Mutating a nanobody against a Pseudoalteromonas DUF2753 protein

The target was a DUF2753 domain-containing protein from an unclassified Pseudoalteromonas, or possibly one domain of it: MISSQKQTHPDLLYLEHALSPWQSNIMQGNYAFEQGALLEARDKYLLAKTLADHLLEQFLYAQINNNVIHAIEHCIPALVVASHNLADTYIAMQQPENACKWLCEVHLTLSSLIKHPHYDIQKVSKHHYIKTSSELVSFARRYPSFPELIEQVNFCLSSNTPSNKQLH

The starting binder was a nanobody (VHH) of 119 residues: QVQLVESGGGLVQPGGSLRLSCAASGSFRLIFNMGWYRQAPGEQRESVASMNMFGSAKYADSVKGRFTISRDNAKNTVALQMNSLKPEDTAVYYCHAFVLERPRNANYWGQGTQVTVSS

Structure prediction before any mutation:
């Protein structure tokens, strides 16, 4: 029964199961953030980010097929959302340097992925690249008296990242 | 804030078809779930169909096989294809979204669109 249930455990069900802890951590982080429990929120968003990051890396190096493409299409927004919530938590903790670090890290990941040779991966990456760019611009506008942060944001926005080496 | 705008309701004969559409706009990071509820006069609002962010759909038993939900995550739209419509499907249909705006979750509802199935 179980081994013959590959039809009842398709790659979509695997992906939803693999990302269920991501969704749980995001929702728990949101609750903690609303309650002012910023250390808990940070920890939950970091767990979510780490999971999305590892899954995205796993699928980016997998053999391309429709299921891998669908997984990447979901892992990219999952990574972006967790990274942006983590950055918001650091802003609330009055640690804008750490917020800037995570905003830049996810933007640079998307900067690489918008050059991906596969159309569907490129498309979802471009959609989210707009969001990571916008978040960096909003962050810089929030900290006009911090020239080092503004310089870091400008460097990040202008950086060219090499294409993902895996061509499929 | 998030706005949900429905379209596609109307009057149709039994056995006919309609397609409802809903678009989400505004300031948000992610839509966890989008779907459709309906409410007939004198009845409680009930779930009709929903689709999570991964493309997994759920349907009310009364509409399985007749209704198909679809979602475009890039456009933040959800649609409901309603085939083989019955008089019992007559209701106001509401778009619903469960949304992450910032570190905060929220439920949003459309204004509703009337679907009437009668001879």
């Amino acid at each position: 029964m179980i081994s013959s249930q590959k039809q009842t455990h398709p790659d979509l069900l695997y992906l939803e199961h693999a990302l269920s802890p991501w969704q749980s951590n995001i929702m728990q982080g949101n609750y903690a953030f609303e309650q002012g429990a910023l250390l808990e929120a940070r920890d939950k968003y970091l767990l979510a980010k780490t999971l999305a990051d590892h899954l995205l890396e796993q699928f980016l190096y997998a053999q391309i097929n429709n299921n891998v493409i669908h997984a990447i299409e979901h892992c990219i927004p999952a990574l972006v959302v967790a990274s942006h919530n983590l950055a918001d938590t650091y802003i609330a903790m009055q640690q804008p340097e750490n917020a800037c670090k995570w905003l830049c890290e996810v933007h640079l990941t998307l900067s690489s992925l918008i050059k991906h040779p596969h159309y569907d991966i490129q498309k979802v990456s471009k959609h989210h690249y707009i969001k990571t760019s916008s978040e960096l611009v909003s962050f810089a506008r929030r900290y006009p008296s911090f020239p080092e942060l503004i310089e870091q944001v400008n460097f990040c926005l202008s950086s060219n990242t090499p294409s993902n080496k895996q061509l499929h | 804030q998030v706005q949900l705008v429905e379209s596609g309701g109307g009057l149709v004969q039994p056995g006919g078809s309609l397609r409802l559409s809903c678009a989400a706009s505004g300031s948000f990071r992610l839509i966890f779930n989008m779907g459709w509820y309906r409410q007939a006069p004198g009845e409680q609002r009930e779930s009709v169909a929903s689709m999570n962010m991964f493309g997994s759909a759920k349907y009310a038993d009364s509409v399985k096989g007749r209704f198909t939900i679809s979602r475009d995550n890039a456009k933040n739209t959800v649609a409901l294809q309603m085939n083989s419509l019955k008089p019992e499907d007559t209701a106001v249909y509401y778009c619903h979204a469960f949304v992450l705006e910032r570190p905060r979750n929220a439920n949003y509802w459309g204004q509703g669109t009337q679907v009437t199935v009668s001879s």

The site was almost entirely helical. The binder's CDR2 lay against target Glu16, Leu19 and His74, while CDR1 reached from target Trp22 and Gln23 to Val81 and the acidic pair Asp88 and Glu135. CDR3 ran along target Ile26 to Glu34 and met the same two acids. Numbering is sequential along each chain and follows no antibody scheme.

All structures and binding outcomes here were computed, not measured. Each round mutated the best design so far, called the parent.

Round 1 tried N52R/P103H. Binder Asn52 had hydrogen-bonded to target Glu16, and Pro103 had rested against target Phe33, Tyr45 and Asp88. Predicted engagement of the target waned, and the parent was kept. Arg52 formed a salt bridge with Glu16, while His103 retained the packing and hydrogen-bonded to Tyr45 and Asp88. These apparently favorable contacts did not explain the decline.

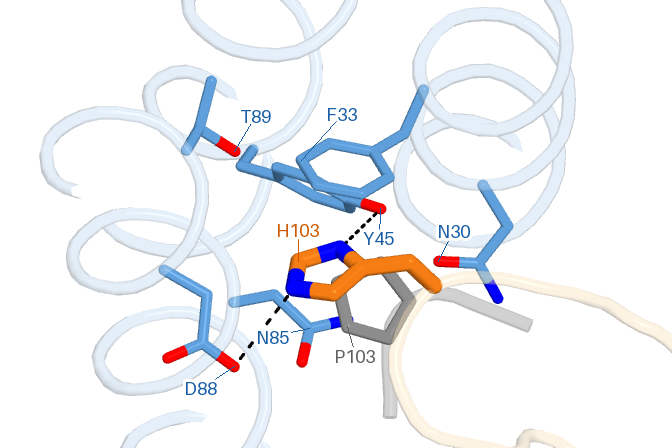
P103H near target Phe33, Tyr45 and Asp88, with the old side chain gray, the new one orange and target residues blue. These views use one predicted model apiece and draw its polar contacts as dashes; the text counts only contacts that most of the models share.

Round 2 tried R29W in CDR1. Binder Arg29 had touched target His84, hydrogen-bonded to Asn85 and formed salt bridges with Asp88 and Glu135. The variant was predicted to be a far weaker binder than the parent and was dropped. It could not be placed reliably on the target, so its contacts were unknown. A bulky, neutral indole probably could not replace a positive charge between two acids.

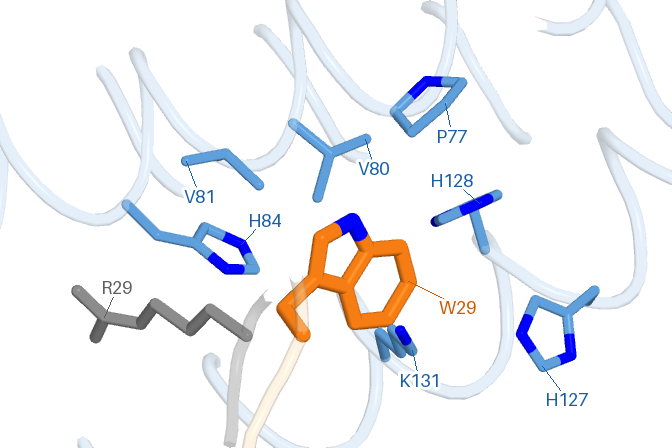
R29W laid onto the parent's pose, near target Val81, His84 and Lys131.

Round 3 moved next door with L30Y. Binder Leu30 had nestled against target Trp22 and Val81. With this mutation, the complex was expected to form far less readily, so leucine stayed. Again no trustworthy pose emerged. Tyrosine's longer, rigid ring and polar hydroxyl may have fitted this hydrophobic spot poorly.

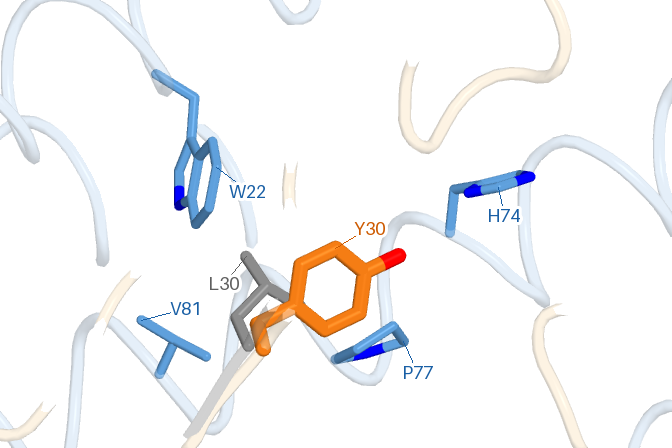
L30Y beside target Trp22, His74, Pro77 and Val81.

Round 4 introduced N105Q in CDR3, where Asn105 had touched and hydrogen-bonded to target Asn30. The modelled complex was likely tighter than the parent's, and the variant became the new parent. Gln105 kept both interactions, while binder Phe32 gained packing against target Ile26 and Met27. An extra methylene may have let the amide hold its partner while nearby loops settled closer.

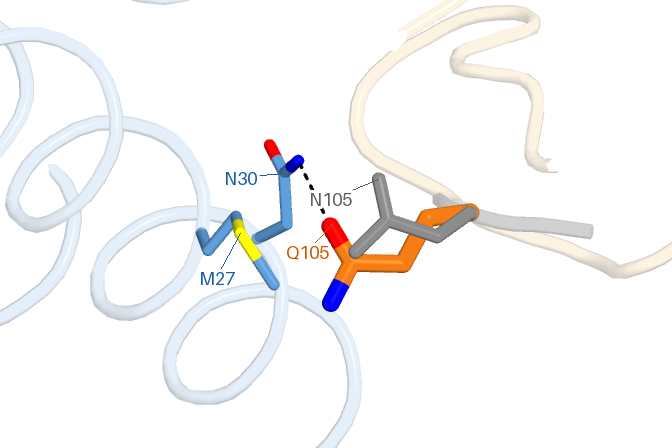
N105Q beside target Met27 and Asn30.

Round 5 tested F54V/R102M. Binder Phe54 had lain against target Glu16, Leu19 and His74, and Arg102 had formed salt bridges with target Asp88 and Glu135. Predicted affinity fell sharply, and neither mutation was kept. Val54 touched target Leu15, Glu16 and His74 and made a backbone hydrogen bond to His70, but missed Leu19. Met102 packed against target Phe33, Tyr45, Asn85 and Asp88 without salt bridges. Losing the ring, the charge or both could have been responsible.

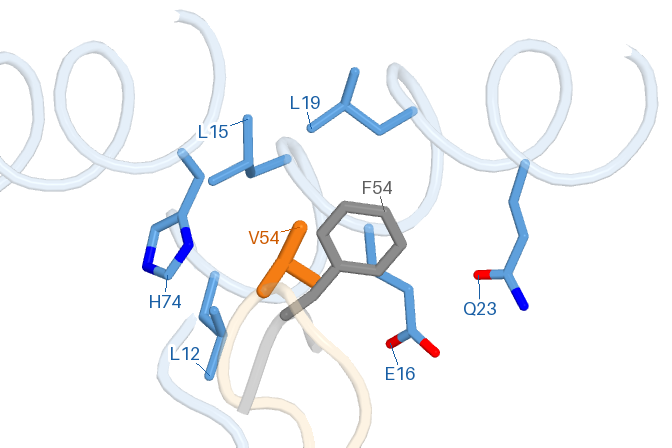
F54V among target Leu15, Glu16, Leu19 and His74.

Round 6 brought F32T/R102K. Binder Phe32 had covered target Gln23, Ile26 and Met27, while Arg102 had paired with the two target acids. Computed engagement waned, leaving the parent in place. Thr32 only grazed Gln23, and Lys102 merely brushed target Asn30 and Asn85. Lysine preserved the charge but neither salt bridge, perhaps because it lacked arginine's reach and forked tip. The two mutations' effects could not be separated.

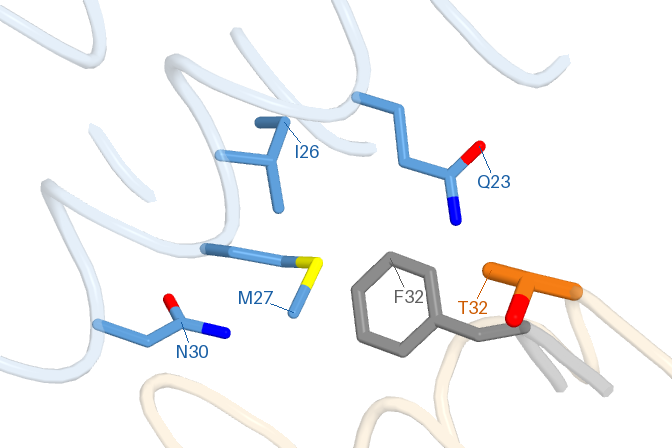
F32T near target Gln23, Ile26 and Met27.

Round 7 tried G55N/R102S. Binder Gly55 had lightly touched target Leu12, and Arg102 had bridged target Asp88 and Glu135. The variant was a weaker binder than the parent in prediction and was set aside. Asn55 found no consistent partner, and Ser102 scarcely reached target Asn85 and Asp88. The missing salt bridges were a plausible cause, although replacing a flexible glycine might also have strained CDR2.

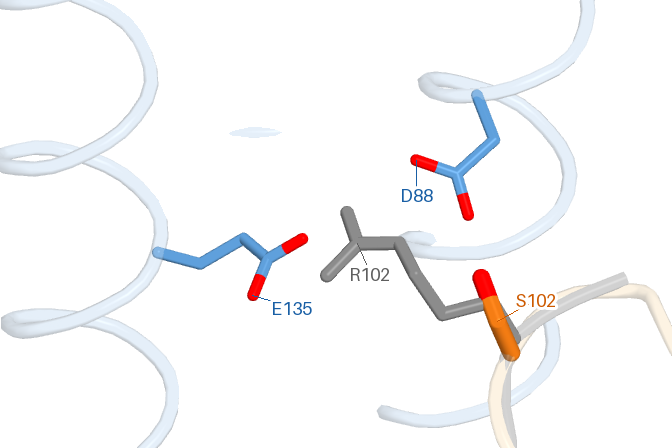
R102S with target Asp88 and Glu135.

Round 8 made the mutation M53R. Binder Met53 had leaned on target Trp22, with its backbone hydrogen-bonded to target His74. The complex was predicted to form much less readily, and methionine was retained. Arg53 made only glancing contact with target His74 and Pro77, while binder Phe32 traded target Ile26 for Trp22. A charged group was probably ill suited to the space that methionine's nonpolar chain had filled.

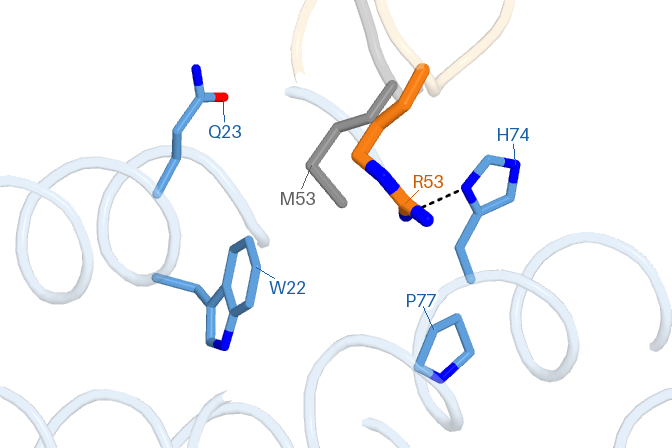
M53R near target Trp22, His74 and Pro77.

Round 9 tested S56N/F98Y. Binder Ser56 had hydrogen-bonded to target Glu16, and Phe98 had pressed against target Met27. The computed complex was likely looser than the parent's, so both mutations were discarded. Asn56 and Tyr98 reproduced the old contacts, which left the result unexplained locally. Elsewhere, binder Arg102 came near target Arg142, a possible source of repulsion.

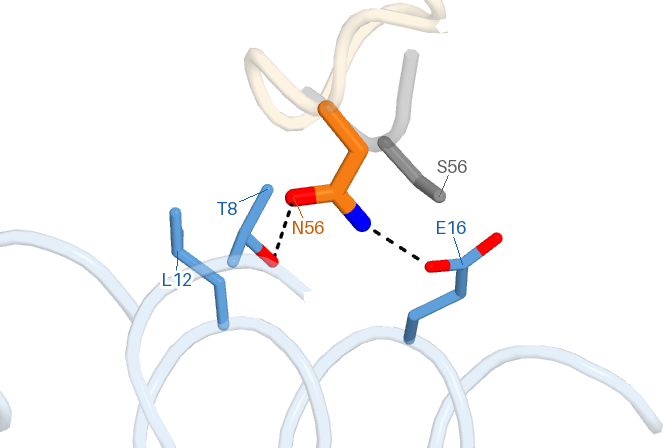
S56N near target Thr8, Leu12 and Glu16.

Round 10 introduced P103N. In this parent, Pro103 had sat against target Phe33, Asn85 and Asp88. Predicted affinity rose, and the mutation joined N105Q in the parent. Asn103 stayed against Phe33 and hydrogen-bonded to target Tyr45, while the backbone of binder Arg102 bonded to Asn85. A small amide and a freer backbone may have suited this partly polar patch. His103 had also bonded to Tyr45 in round 1, alongside N52R, so that bond alone guaranteed no gain.

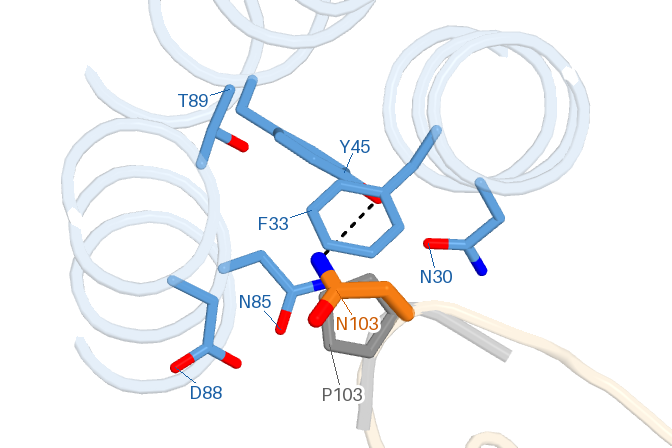
P103N among target Phe33, Tyr45, Asn85 and Asp88.

Round 11 tried R29L/F54L. Binder Arg29 had engaged target His84, Asn85 and the acidic pair, while Phe54 had touched target Leu19 and His74 and made a backbone hydrogen bond to His70. Modelled engagement waned greatly, and the parent stood. Leu29 touched only target Val81, whereas Leu54 still packed against target Leu15, Glu16, Leu19 and His74. Binder Met53 lost its backbone bond to His74. Together with round 2, this suggested that losing Arg29 was costly, without clearing F54L.

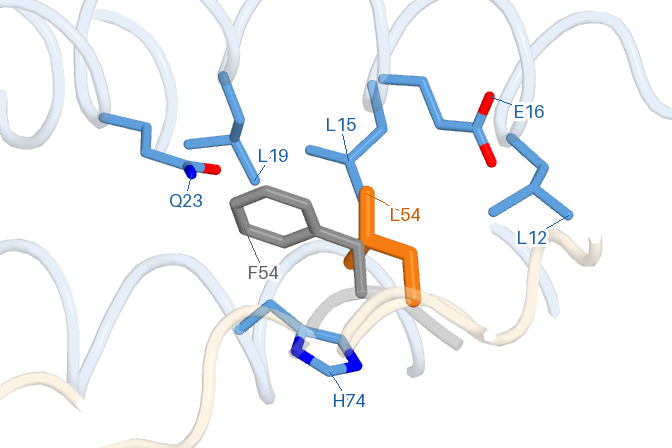
F54L among target Leu15, Glu16, Leu19 and His74.

Round 12 tested S56R, replacing the serine that had hydrogen-bonded to target Glu16. The variant was predicted to bind about as well as the parent and was not adopted. Arg56 lay along Glu16 and formed a salt bridge with it. The cost of desolvating the charges and ordering a long side chain may have cancelled the attraction.

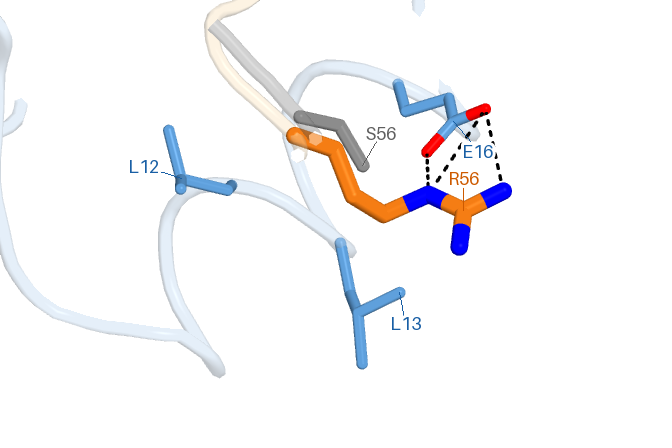
S56R beside target Leu12, Leu13 and Glu16.

Round 13 made the mutation F32V. Binder Phe32 had by then settled against target Trp22, Gln23 and Met27. The complex was expected to form about as readily as before, and the parent was unchanged. Val32 only skimmed Gln23, but other contacts shifted: binder Leu100 gained target Trp22, for example, while binder Leu30 lost target Val81. The ring seemed dispensable, perhaps because its neighbors compensated.

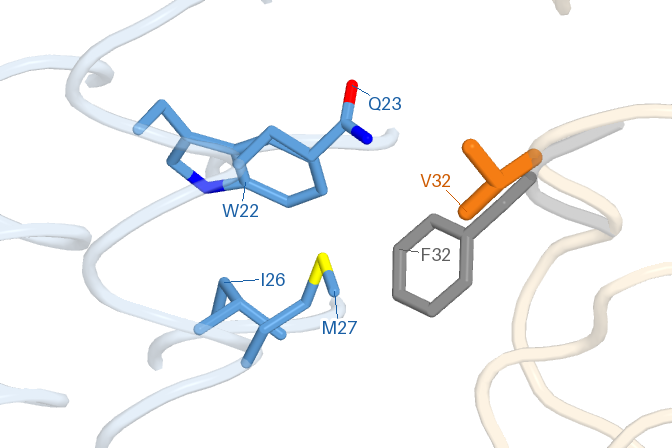
F32V near target Trp22, Gln23, Ile26 and Met27.

Round 14 brought F32L/S56I. Binder Phe32 had contacted target Trp22, Gln23 and Met27, and Ser56 had hydrogen-bonded to target Glu16. The predicted complex was likely tighter, and both mutations entered the parent. Leu32 packed against Gln23 alone, while Ile56 spread across target Leu12, Leu13 and Glu16. Binder Asn103 also gained hydrogen bonds with target Asn85. Covering the two target leucines, which Asn56 and Arg56 had not done, was a plausible benefit, but neither mutation was tested alone.

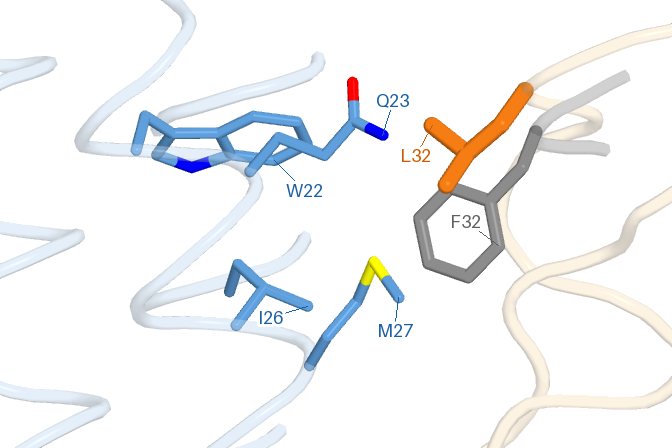
F32L near target Trp22, Gln23, Ile26 and Met27.

Round 15 tried R102H. Binder Arg102 had rested on target Asp88 and formed salt bridges with it and Glu135. Computed affinity fell steeply, and arginine was kept. His102 hardly reached Asp88, and binder Asn103 lost the bond from its backbone to target Asn85. Histidine, shorter and mostly neutral, probably could not span the acids. This single mutation supported what the paired changes to methionine, lysine and serine had only suggested.

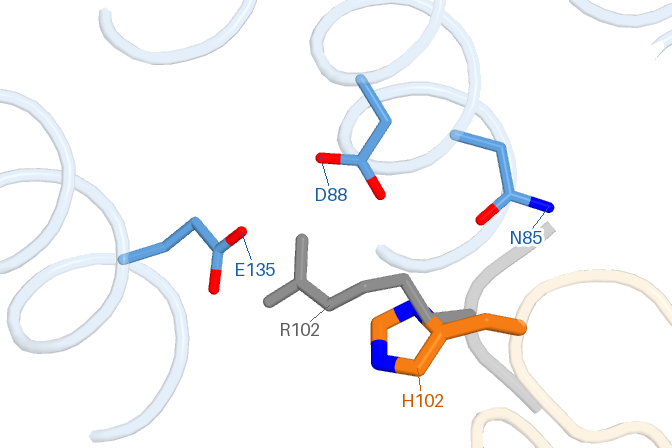
R102H with target Asn85, Asp88 and Glu135.

The best design overall was the round 14 variant, carrying F32L/S56I/P103N/N105Q. Its interface was confidently modelled, and it was predicted to bind far better than the starting nanobody: QVQLVESGGGLVQPGGSLRLSCAASGSFRLILNMGWYRQAPGEQRESVASMNMFGIAKYADSVKGRFTISRDNAKNTVALQMNSLKPEDTAVYYCHAFVLERNRQANYWGQGTQVTVSS

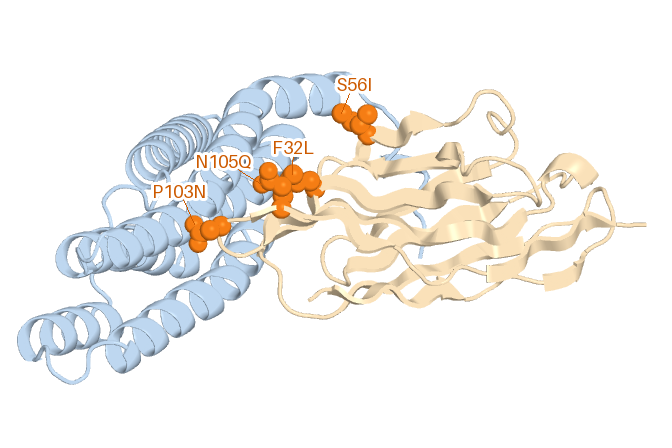
The whole final complex, with the target pale blue, the binder pale orange and the side chains changed by F32L/S56I/P103N/N105Q as orange spheres.

Above all, the predictions favored arginines at binder positions 29 and 102, both reaching target Asp88 and Glu135. They also favored nonpolar side chains around target Leu19, Trp22 and His74: leucine at binder position 30, methionine at 53 and, less certainly, phenylalanine at 54. In CDR3 they preferred neutral amides, with Asn103 meeting target Tyr45 and Asn85, and Gln105 meeting target Met27 and Asn30. Binder position 32 tolerated a smaller aliphatic residue, and leucine there was favored together with an isoleucine at 56 that covered target Leu12 and Leu13.

The predictions argued against replacing either arginine, placing tyrosine at binder position 30 or putting arginine at 53. New salt bridges to target Glu16 brought no evident gain. The designs that fared best preserved the charged anchors and refined the packing and hydrogen bonds around them.